Substitutions in a nanobody against a bacterial polyketide cyclase

The nanobody covers a patch of a bacterial polyketide cyclase where helix meets loop. The helical side runs from aromatic and aliphatic residues to a charged end, while the loops present prolines, a tryptophan and an arginine. All structures and binding outcomes described here are computed, not measured.

Target: MDAPADADPLYLIRLQREELFRHDVEFVWRWMSATDRFPTWWRWLREFESEGGGLVSGGMLRGLVVPPIPYRFRVGIHFDEVEPAQHITARLSGDLHGPADVSLVPHGTGTRLTIRWHVEMRKPSMRAAARYAKGLMVWGHDQVIDITVRRFHEVLDRAEHAALHDPSDRMG

Starting nanobody: QVQLQESGGGLVQAGGSLRLSCAASGSVSDIKGWTWYRQAPGKQREWVATMPSDGKTYYASSVEGRFTLSRDNAKNTVYLQMNSLKPEDTAVYYCNLLAGDDLYWGQGTQVTVSS

Structure prediction before any mutation:
């Protein structure tokens, strides 16, 4: 994952995260692509919009992220190429700008999900804070991601439980 | 099910010191970070200092060099040592804990710095 062109390293945030889900790839993908349901479990996501079909090539998501840490940011995700249950290439825009990708591969009976992004902080207040407290800014981003992933695990677990007890309630 | 209790506030003369404490009780697990905020009358809440779980400390420029964070992990407690206090430091100080997926707030402790 290449950094944005001409970006000052001080303002760059790199994420590379690998996550193991016990659910198979098609199950993980189904819930990942249900973007209309994101506000039901992603509590810090405000003013959320899913456009152009959402998680498809050419689709888009937008929102205001208001996590329980001392900043907020507005971002868009533009999906350049979506290979269902395999790979997503995307670009973040707004307060964070730069490339991102997600890959899914089978891992035993479950799924290995890899998320990468290498983005520039574009919001003036974030850039000002990075000049003396970048470690805190990186820590905050890591916490947002960590909690979001944990919530997604819960969503998948609840969906699996509902399917086993009442198959007609799958995907609601 | 986590409760925070701040203590150590009070009235102090300019140039003096106070030590604030914030103790977490209840089902405390997966501590990710401690933060102090303050709010003076008629002003917006202001970030003061943060200690993530790795123990690094970060301070607002208005307090850096005068305030020091420390913690006692065995007691689930964070401390804010406030030295060289100024009347401008007068505020209610709030403790904040990020643990697991949730953010917990204390009820605040008053610090008053007289000239």
């Amino acid at each position: 994952m290449d950094a944005p062109a001409d970006a000052d390293p001080l303002y760059l945030i790199r994420l590379q995260r690998e996550e193991l889900f016990r659910h198979d790839v098609e199950f993980v993908w189904r819930w990942m692509s249900a973007t209309d349901r994101f506000p039901t479990w992603w509590r810090w996501l405000r003013e959320f919009e899913s456009e152009g079909g959402g998680l498809v090539s050419g689709g888009m998501l937008r929102g205001l992220v208001v996590p329980p840490i001392p900043y907020r940011f507005r971002v868009g995700i533009h999906f350049d190429e979506v290979e269902p249950a395999q790979h997503i290439t995307a670009r973040l825009s707004g307060d964070l700008h730069g490339p991102a990708d997600v890959s899914l591969v089978p891992h035993g009976t479950g799924t290995r999900l890899t998320i990468r992004w290498h983005v520039e902080m574009r919001k003036p207040s974030m850039r000002a804070a990075a000049r003396y407290a970048k470690g805190l800014m990186v820590w905050g981003h890591d916490q947002v991601i960590d909690i979001t992933v944990r919530r997604f695990h819960e969503v998948l677990d609840r969906a699996e439980h509902a399917a086993l007890h009442d198959p007609s309630d799958r995907m609601g | 099910q986590v409760q925070l209790q701040e203590s150590g506030g009070g009235l102090v003369q300019a140039g003096g010191s106070l030590r604030l404490s914030c103790a977490a009780s209840g089902s405390v697990s997966d501590i990710k970070g401690w933060t102090w905020y303050r709010q003076a009358p008629g002003k917006q809440r202001e970030w003061v200092a943060t200690m993530p779980s790795d123990g690094k400390t970060y301070y607002a420029s208005s307090v850096e060099g005068r305030f020091t964070l420390s913690r006692d992990n065995a007691k689930n407690t964070v401390y804010l040592q406030m030295n060289s206090l100024k009347p401008e430091d007068t505020a209610v100080y709030y403790c904040n804990l990020l643990a697991g997926d949730d953010l917990y707030w204390g009820q605040g402790t008053q610090v008053t710095v007289s000239s």

Numbering is sequential along each chain and follows no antibody scheme. At the outset, the binder's CDR2 lies against target Ala133, Gly135, Leu136 and Trp139. CDR1 forms salt bridges with target Asp146 and Arg150, and CDR3 reaches from target Arg43 and Pro68 across to Arg150 and Arg151. The starting nanobody is the initial running best.

The first trial pairs Asp101→Asn with Leu103→Arg in CDR3. Asp101 packs against target Ile147 and forms salt bridges with Arg150 and Arg151, while Leu103 rests on target Pro68. Set against the running best, the variant is predicted to bind less well. It has no reliable docking position, so its contacts are unknown. Removing an acid and adding a base probably suits this arginine-rich surface poorly.

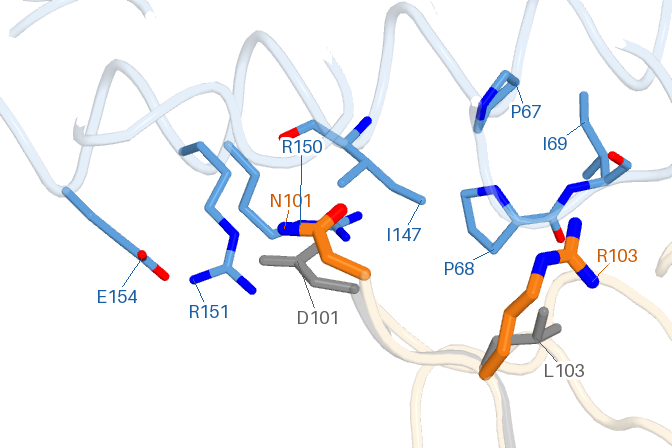
Asp101→Asn and Leu103→Arg overlaid on the earlier pose near target Pro68, Arg150 and Arg151, with old side chains gray, new ones orange and target residues blue. Here and below, any dashes link polar atoms that lie close in one sampled model; the discussion ignores those that don't recur across predictions.

Next come Gly33→Arg in CDR1 and Leu98→Tyr in CDR3. Gly33 only grazes target Trp139, and Leu98 contacts target Pro68, Trp139 and Gln143. What the pair produces is weaker predicted binding, with no trustworthy pose. Both substitutions add bulk near Trp139, so crowding is a plausible cause.

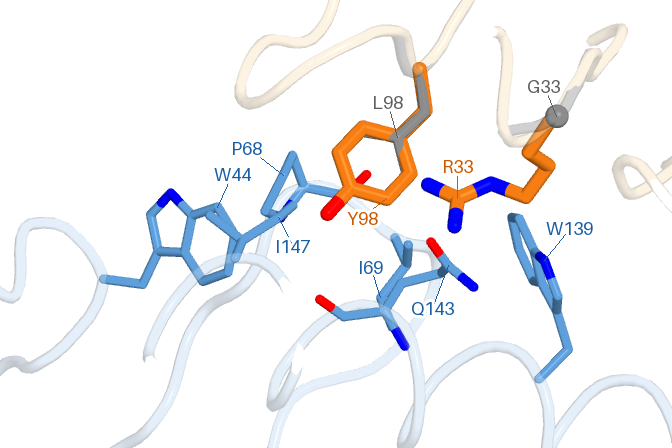
Gly33→Arg and Leu98→Tyr overlaid on the earlier pose near target Pro68, Trp139 and Gln143.

The third trial combines Gly33→Ala, Pro52→Leu and Leu103→Phe. Gly33 brushes target Trp139, Pro52 in CDR2 packs against that same ring, and Leu103 touches target Pro68. The predicted effect on binding is positive. Ala33 and Leu52 both pack against Trp139, and Phe103 spreads over target Trp44, Pro67 and Pro68, although binder Asp30 loses its salt bridge to Arg150. Fuller nonpolar contact probably explains the gain, but no one substitution can be credited. All three are carried forward in the new running best.

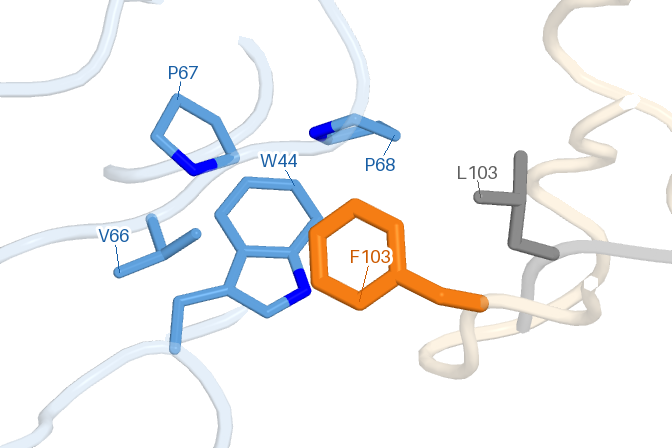
Leu103→Phe beside target Trp44, Pro67 and Pro68.

Leu98→Gly is tried alone, removing a side chain that now packs against target Pro68. It is expected to weaken binding. Gly98 makes no persistent contact with the target, which suggests that the leucine usefully fills space here. Glycine may also loosen CDR3.

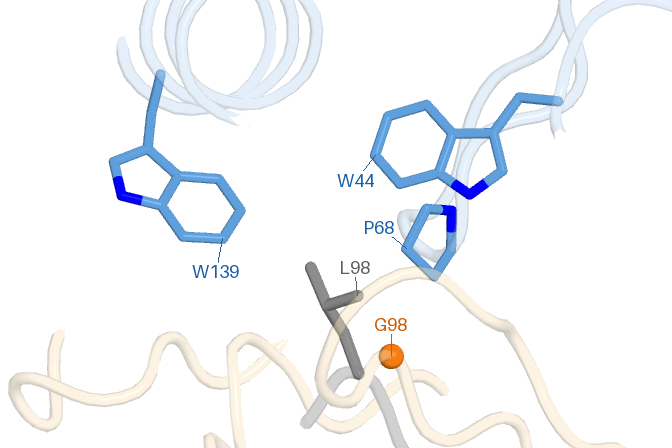
Leu98→Gly near target Trp44, Pro68 and Trp139.

Tyr58→Asp and Asp101→Thr alter opposite ends of the site. Tyr58 in CDR2 covers target Ala133, Gly135 and Leu136, while Asp101 touches target Ile147 and pairs with Arg150. The substitutions severely compromise predicted affinity, and the variant cannot be placed with confidence. Putting a charge on a nonpolar patch could be responsible, as could giving up the salt bridge.

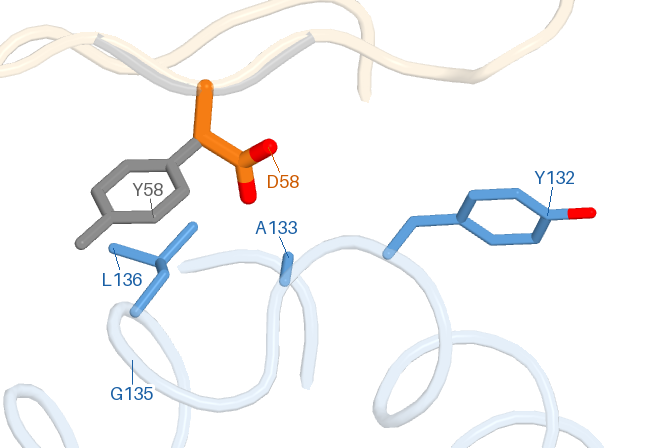
Tyr58→Asp overlaid on the earlier pose near target Ala133, Gly135 and Leu136.

The sixth trial stays within CDR2, with Leu52→Phe and Tyr58→Ala. Leu52 sits on target Trp139 and Tyr58 on the target's Ala133, Gly135 and Leu136. Compared with the running best, predicted binding is far inferior, and no dependable pose emerges. Alanine is probably too small to cover the tyrosine's patch, and a ring at 52 may fit poorly.

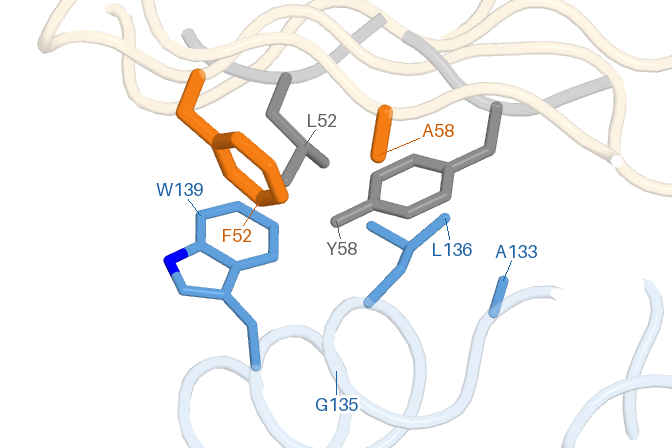
Leu52→Phe and Tyr58→Ala near target Ala133, Gly135, Leu136 and Trp139.

Lys32→Ile, Asp101→Lys and Phe103→Trp follow. Lys32 in CDR1 lies against target Trp139, close to the like charge of Arg150. Asp101 pairs with that arginine, and Phe103 covers target Trp44, Pro67 and Pro68. The result is much weaker predicted binding, with the placement left uncertain. The charge reversal at 101 is the obvious suspect, since it would turn attraction into repulsion, but it is not tested alone.

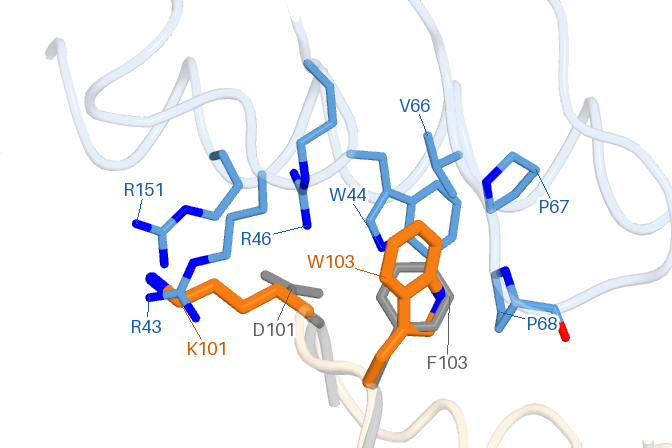
Asp101→Lys and Phe103→Trp overlaid on the earlier pose near target Arg43, Trp44, Pro68 and Arg151.

The eighth trial introduces amides through Leu52→Gln, Asp101→Asn and Asp102→Asn. Leu52 contacts target Trp139, while Asp101 and Asp102 form salt bridges with target Arg150 and Arg43, respectively. The computed effect on binding is strongly negative, and the variant finds no convincing pose. Asparagine keeps roughly the shape of aspartate without its charge, so lost ion pairs are a likely cause. The more polar residue beside Trp139 may contribute.

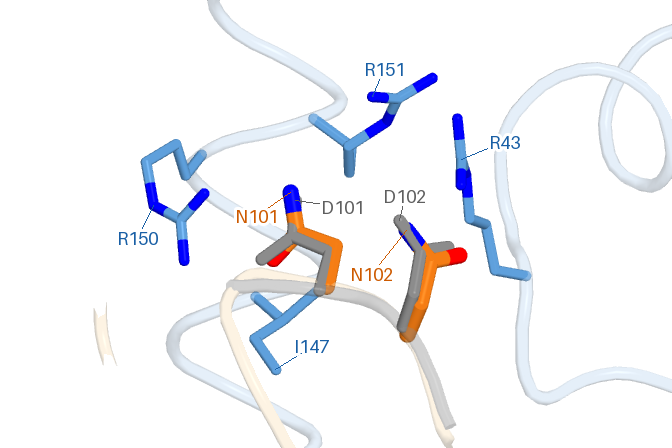
Asp101→Asn and Asp102→Asn overlaid on the earlier pose near target Arg43, Arg150 and Arg151.

Lys32→Tyr, Thr50→Met and Leu52→Phe all face the target's helical surface, where Lys32 and Leu52 touch Trp139 and Thr50 in CDR2 touches Leu136. Together they are expected to weaken binding greatly. There is no reliable pose to inspect, but these larger side chains may overfill the space along the helix.

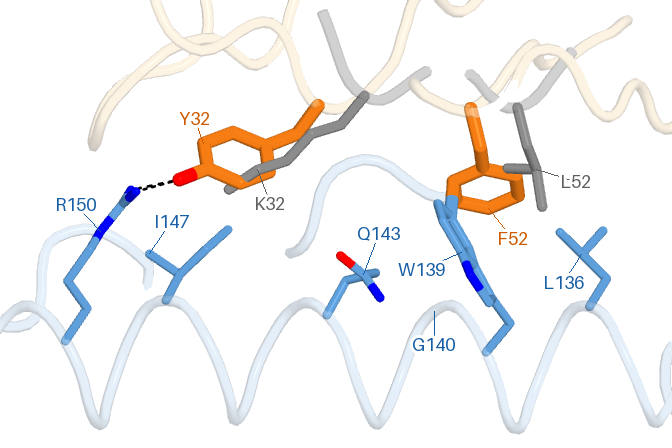
Lys32→Tyr and Leu52→Phe near target Leu136, Trp139 and Gln143.

Leu98→Ile changes only the branching of the side chain that meets target Pro68. The substitution leaves predicted affinity about where it was. Ile98 keeps Pro68 and adds target Trp139, while binder Asp101 loses contact with Ile147. The position seems to accept either aliphatic residue, and the running best retains leucine.

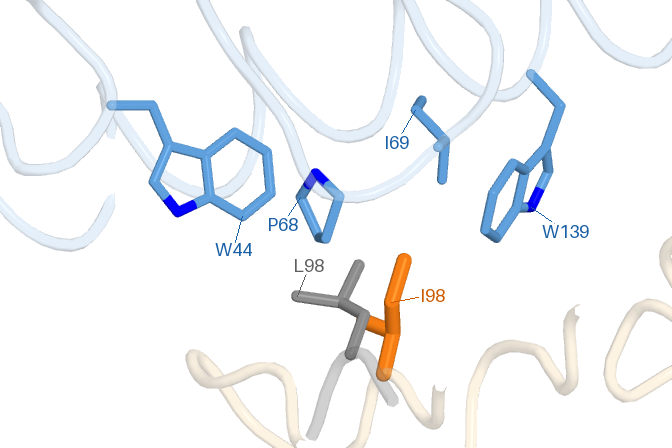
Leu98→Ile near target Pro68 and Trp139.

The next trial combines Thr50→Tyr, Tyr58→Glu and Gly100→Ile. Thr50 and Tyr58 both contact target Leu136, with Tyr58 also reaching Ala133 and Gly135. Gly100 in CDR3 has no lasting target contact. Against the running best, modelled binding is far poorer, and the docking is unresolved. An acid again faces the nonpolar patch, although bulk at 50 or a stiffer CDR3 could also matter.

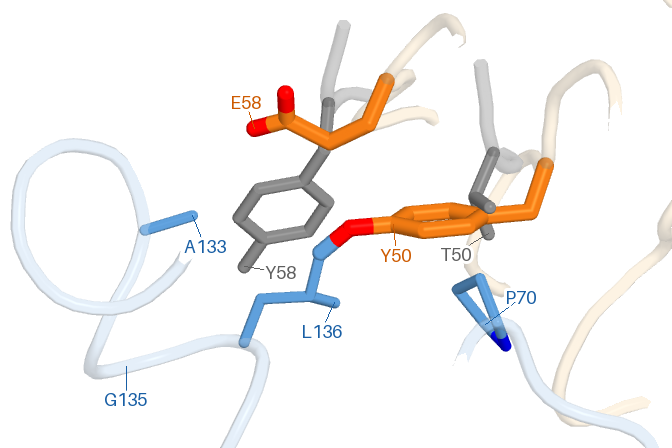
Thr50→Tyr and Tyr58→Glu near target Pro70, Ala133, Gly135 and Leu136.

In the twelfth trial, Leu52→Ile alters the residue on target Trp139, and Tyr58→Trp the one over target Ala133, Gly135 and Leu136. What they produce is tighter predicted binding. Both keep the same partners, so any advantage presumably lies in the quality of fit. A broad indole could lie well where the target's glycine leaves the helix flat, though the two substitutions cannot be separated. Both join the running best.

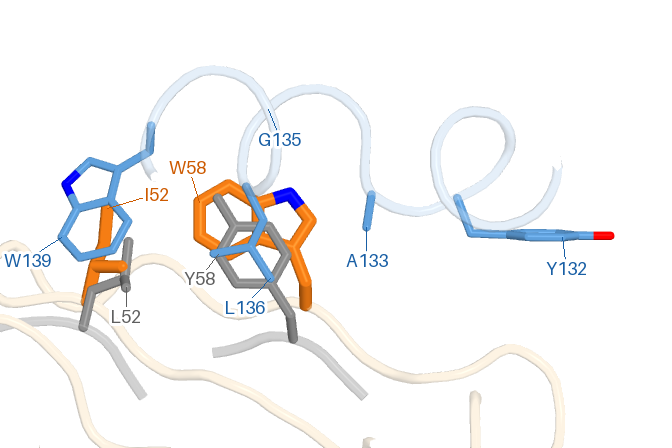
Leu52→Ile and Tyr58→Trp against target Ala133, Gly135, Leu136 and Trp139.

Asp30→Asn neutralizes a CDR1 residue that by now has no stable contact with the target. Its predicted effect on binding is strongly positive. Asn30 makes no stable contact either, but elsewhere binder Phe103 gains target Ile69. The binder's framework Trp105 also packs against Ile69 and hydrogen-bonds to the backbone of Pro68. The nanobody may be seating itself differently, though the contacts do not show how residue 30 would cause that. Asn30 is carried into the running best.

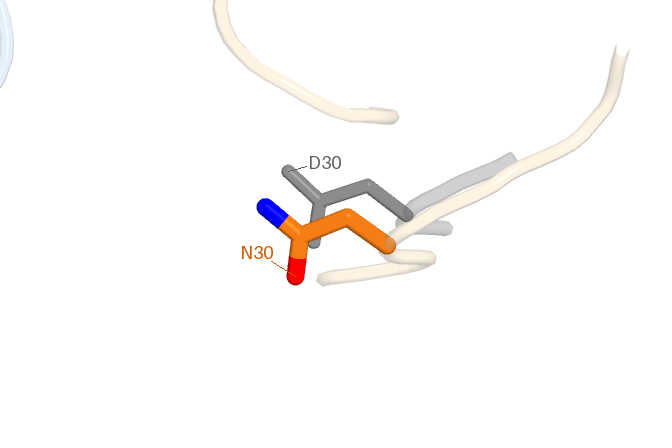
Asp30→Asn, with no target residue close enough to be drawn.

Asn30→Asp and Ile52→Leu restore earlier residues, and come with Leu98→Phe. Asn30 lies clear of the target, Ile52 touches target Trp139, and Leu98 now contacts target Gln143. The combination sharply compromises predicted affinity. Leu52 keeps Trp139, Phe98 reaches target Pro68, Trp139, Gln143 and Ile147, and binder Trp47 picks up Pro70. However, the Phe103 and Trp105 contacts that arrived with Asn30 disappear. Restoring the aspartate may account for much of the loss, and the wider reach of Phe98 does not rescue it.

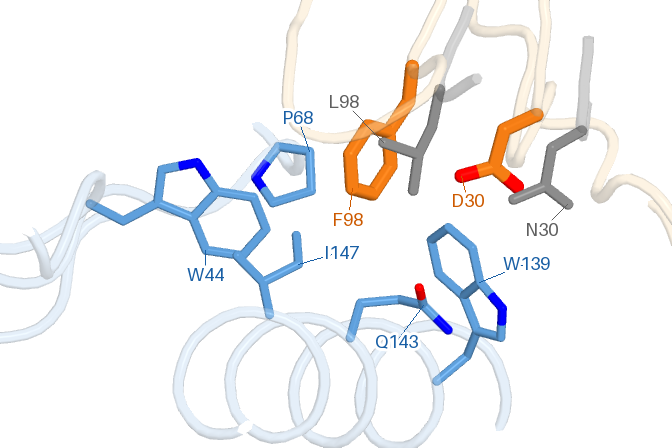
Asn30→Asp and Leu98→Phe, with target Pro68, Trp139, Gln143 and Ile147 drawn.

Ile52→Phe is then tried by itself, at the residue packing against target Trp139. Set beside the running best, the variant is predicted to bind far less well. Phe52 retains Trp139 and adds target Leu136, so the trouble is probably shape, with a rigid ring fitting less comfortably than a branched aliphatic group. This may also have contributed to the earlier results with Phe52.

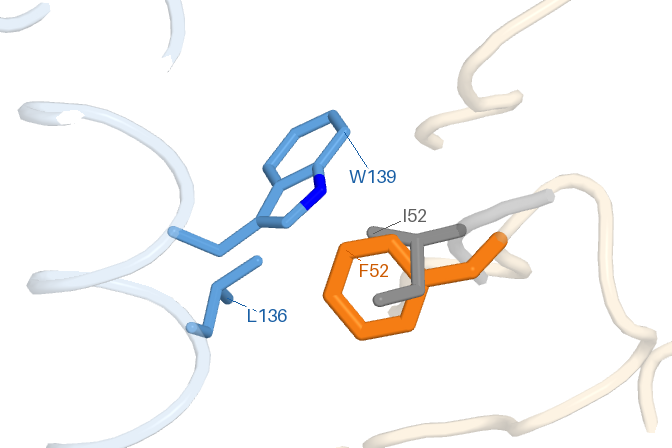
Ile52→Phe beside target Leu136 and Trp139.

The sixteenth trial brings Thr50→Trp, Asn96→His and Phe103→Trp. Thr50 contacts target Leu136, Asn96 in CDR3 skims target Pro68 and Ile69, and Phe103 packs against target Trp44, Pro68 and Ile69. They yield much weaker predicted binding. Trp50 extends to target Ile69, Pro70 and Trp139, but His96 only grazes Pro68 and Trp103 loses Ile69. Binder Lys32 leaves Trp139, and Trp105 gives up its hydrogen bond and its contact with Ile69. The added bulk plausibly pushes the binder off these supports.

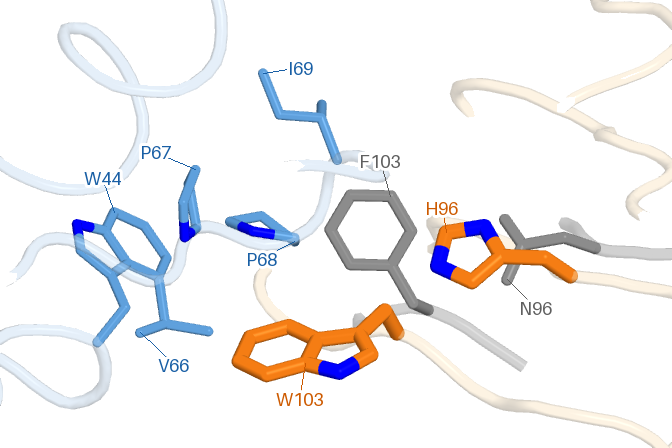
Asn96→His and Phe103→Trp near target Trp44, Pro68 and Ile69.

Ile52→Met, Trp58→Ala and Leu98→Tyr come next. Ile52 meets target Trp139, Trp58 covers target Ala133, Gly135 and Leu136, and Leu98 touches target Gln143. The modelled effect on binding is strongly negative, and no credible pose remains. Stripping the ring from 58 and adding one at 98 both echo earlier unfavorable combinations, though neither is isolated.

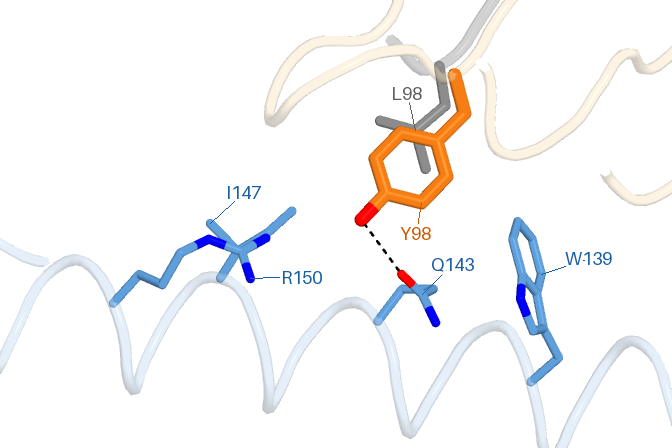
Leu98→Tyr near target Trp139, Gln143 and Ile147.

Ile52→Pro returns the starting residue to the position on target Trp139, while Trp58→Phe shrinks the ring over target Ala133, Gly135 and Leu136. The pair is expected to weaken binding greatly. Pro52 still touches Trp139, but Phe58 misses Ala133. Binder Lys32 also loses Trp139, and Asp101 comes near the like charge of target Glu154. The smaller side chains probably support the binder less well along the helix.

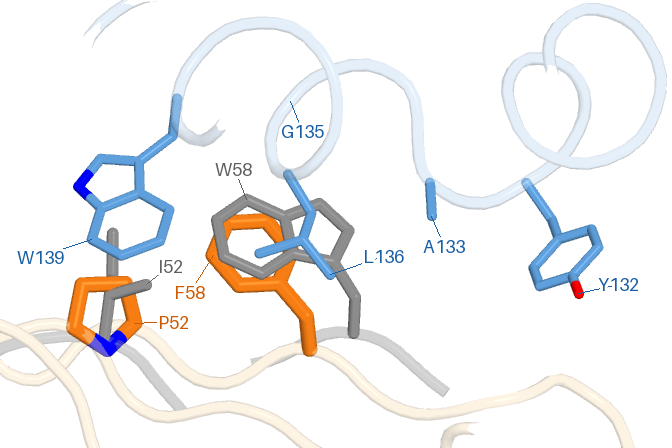
Ile52→Pro and Trp58→Phe near target Ala133, Gly135, Leu136 and Trp139.

The best design overall is the one from the thirteenth trial, carrying Asp30→Asn, Gly33→Ala, Pro52→Ile, Tyr58→Trp and Leu103→Phe. It is predicted to bind far better than the starting nanobody, and its interface is modelled with confidence.

Final nanobody: QVQLQESGGGLVQAGGSLRLSCAASGSVSNIKAWTWYRQAPGKQREWVATMISDGKTWYASSVEGRFTLSRDNAKNTVYLQMNSLKPEDTAVYYCNLLAGDDFYWGQGTQVTVSS

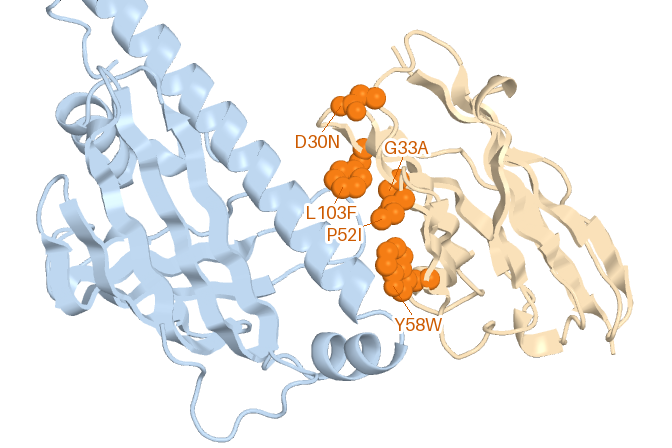
The whole final complex, with the target pale blue, the binder pale orange and side chains that differ from the start as orange spheres.

Along the target's helical surface, the predictions favor close nonpolar packing. That means a broad aromatic at binder position 58 over Ala133, Gly135 and Leu136, with Ala33 and Ile52 joining Lys32 around Trp139. Position 98 does best with leucine or isoleucine. On the target's loops, the favored arrangement has binder Phe103 against Trp44, Pro68 and Ile69, and framework Trp105 bonded to the Pro68 backbone. The predictions also favor keeping acids at 101 and 102 opposite target Arg150 and Arg43, and neutral asparagine over aspartate at 30, which appears to act indirectly.

The clearest things to avoid are phenylalanine at 52 and glycine at 98, each predicted to weaken binding on its own. Bulky residues at 50, rings at 98, small or acidic residues at 58, tryptophan at 103 and loss of the CDR3 acids are also disfavored, though only on the evidence of combined substitutions. Touching more of this target does not by itself improve predicted binding, and the favored side chains appear to be those that fill their own space without displacing the contacts around them.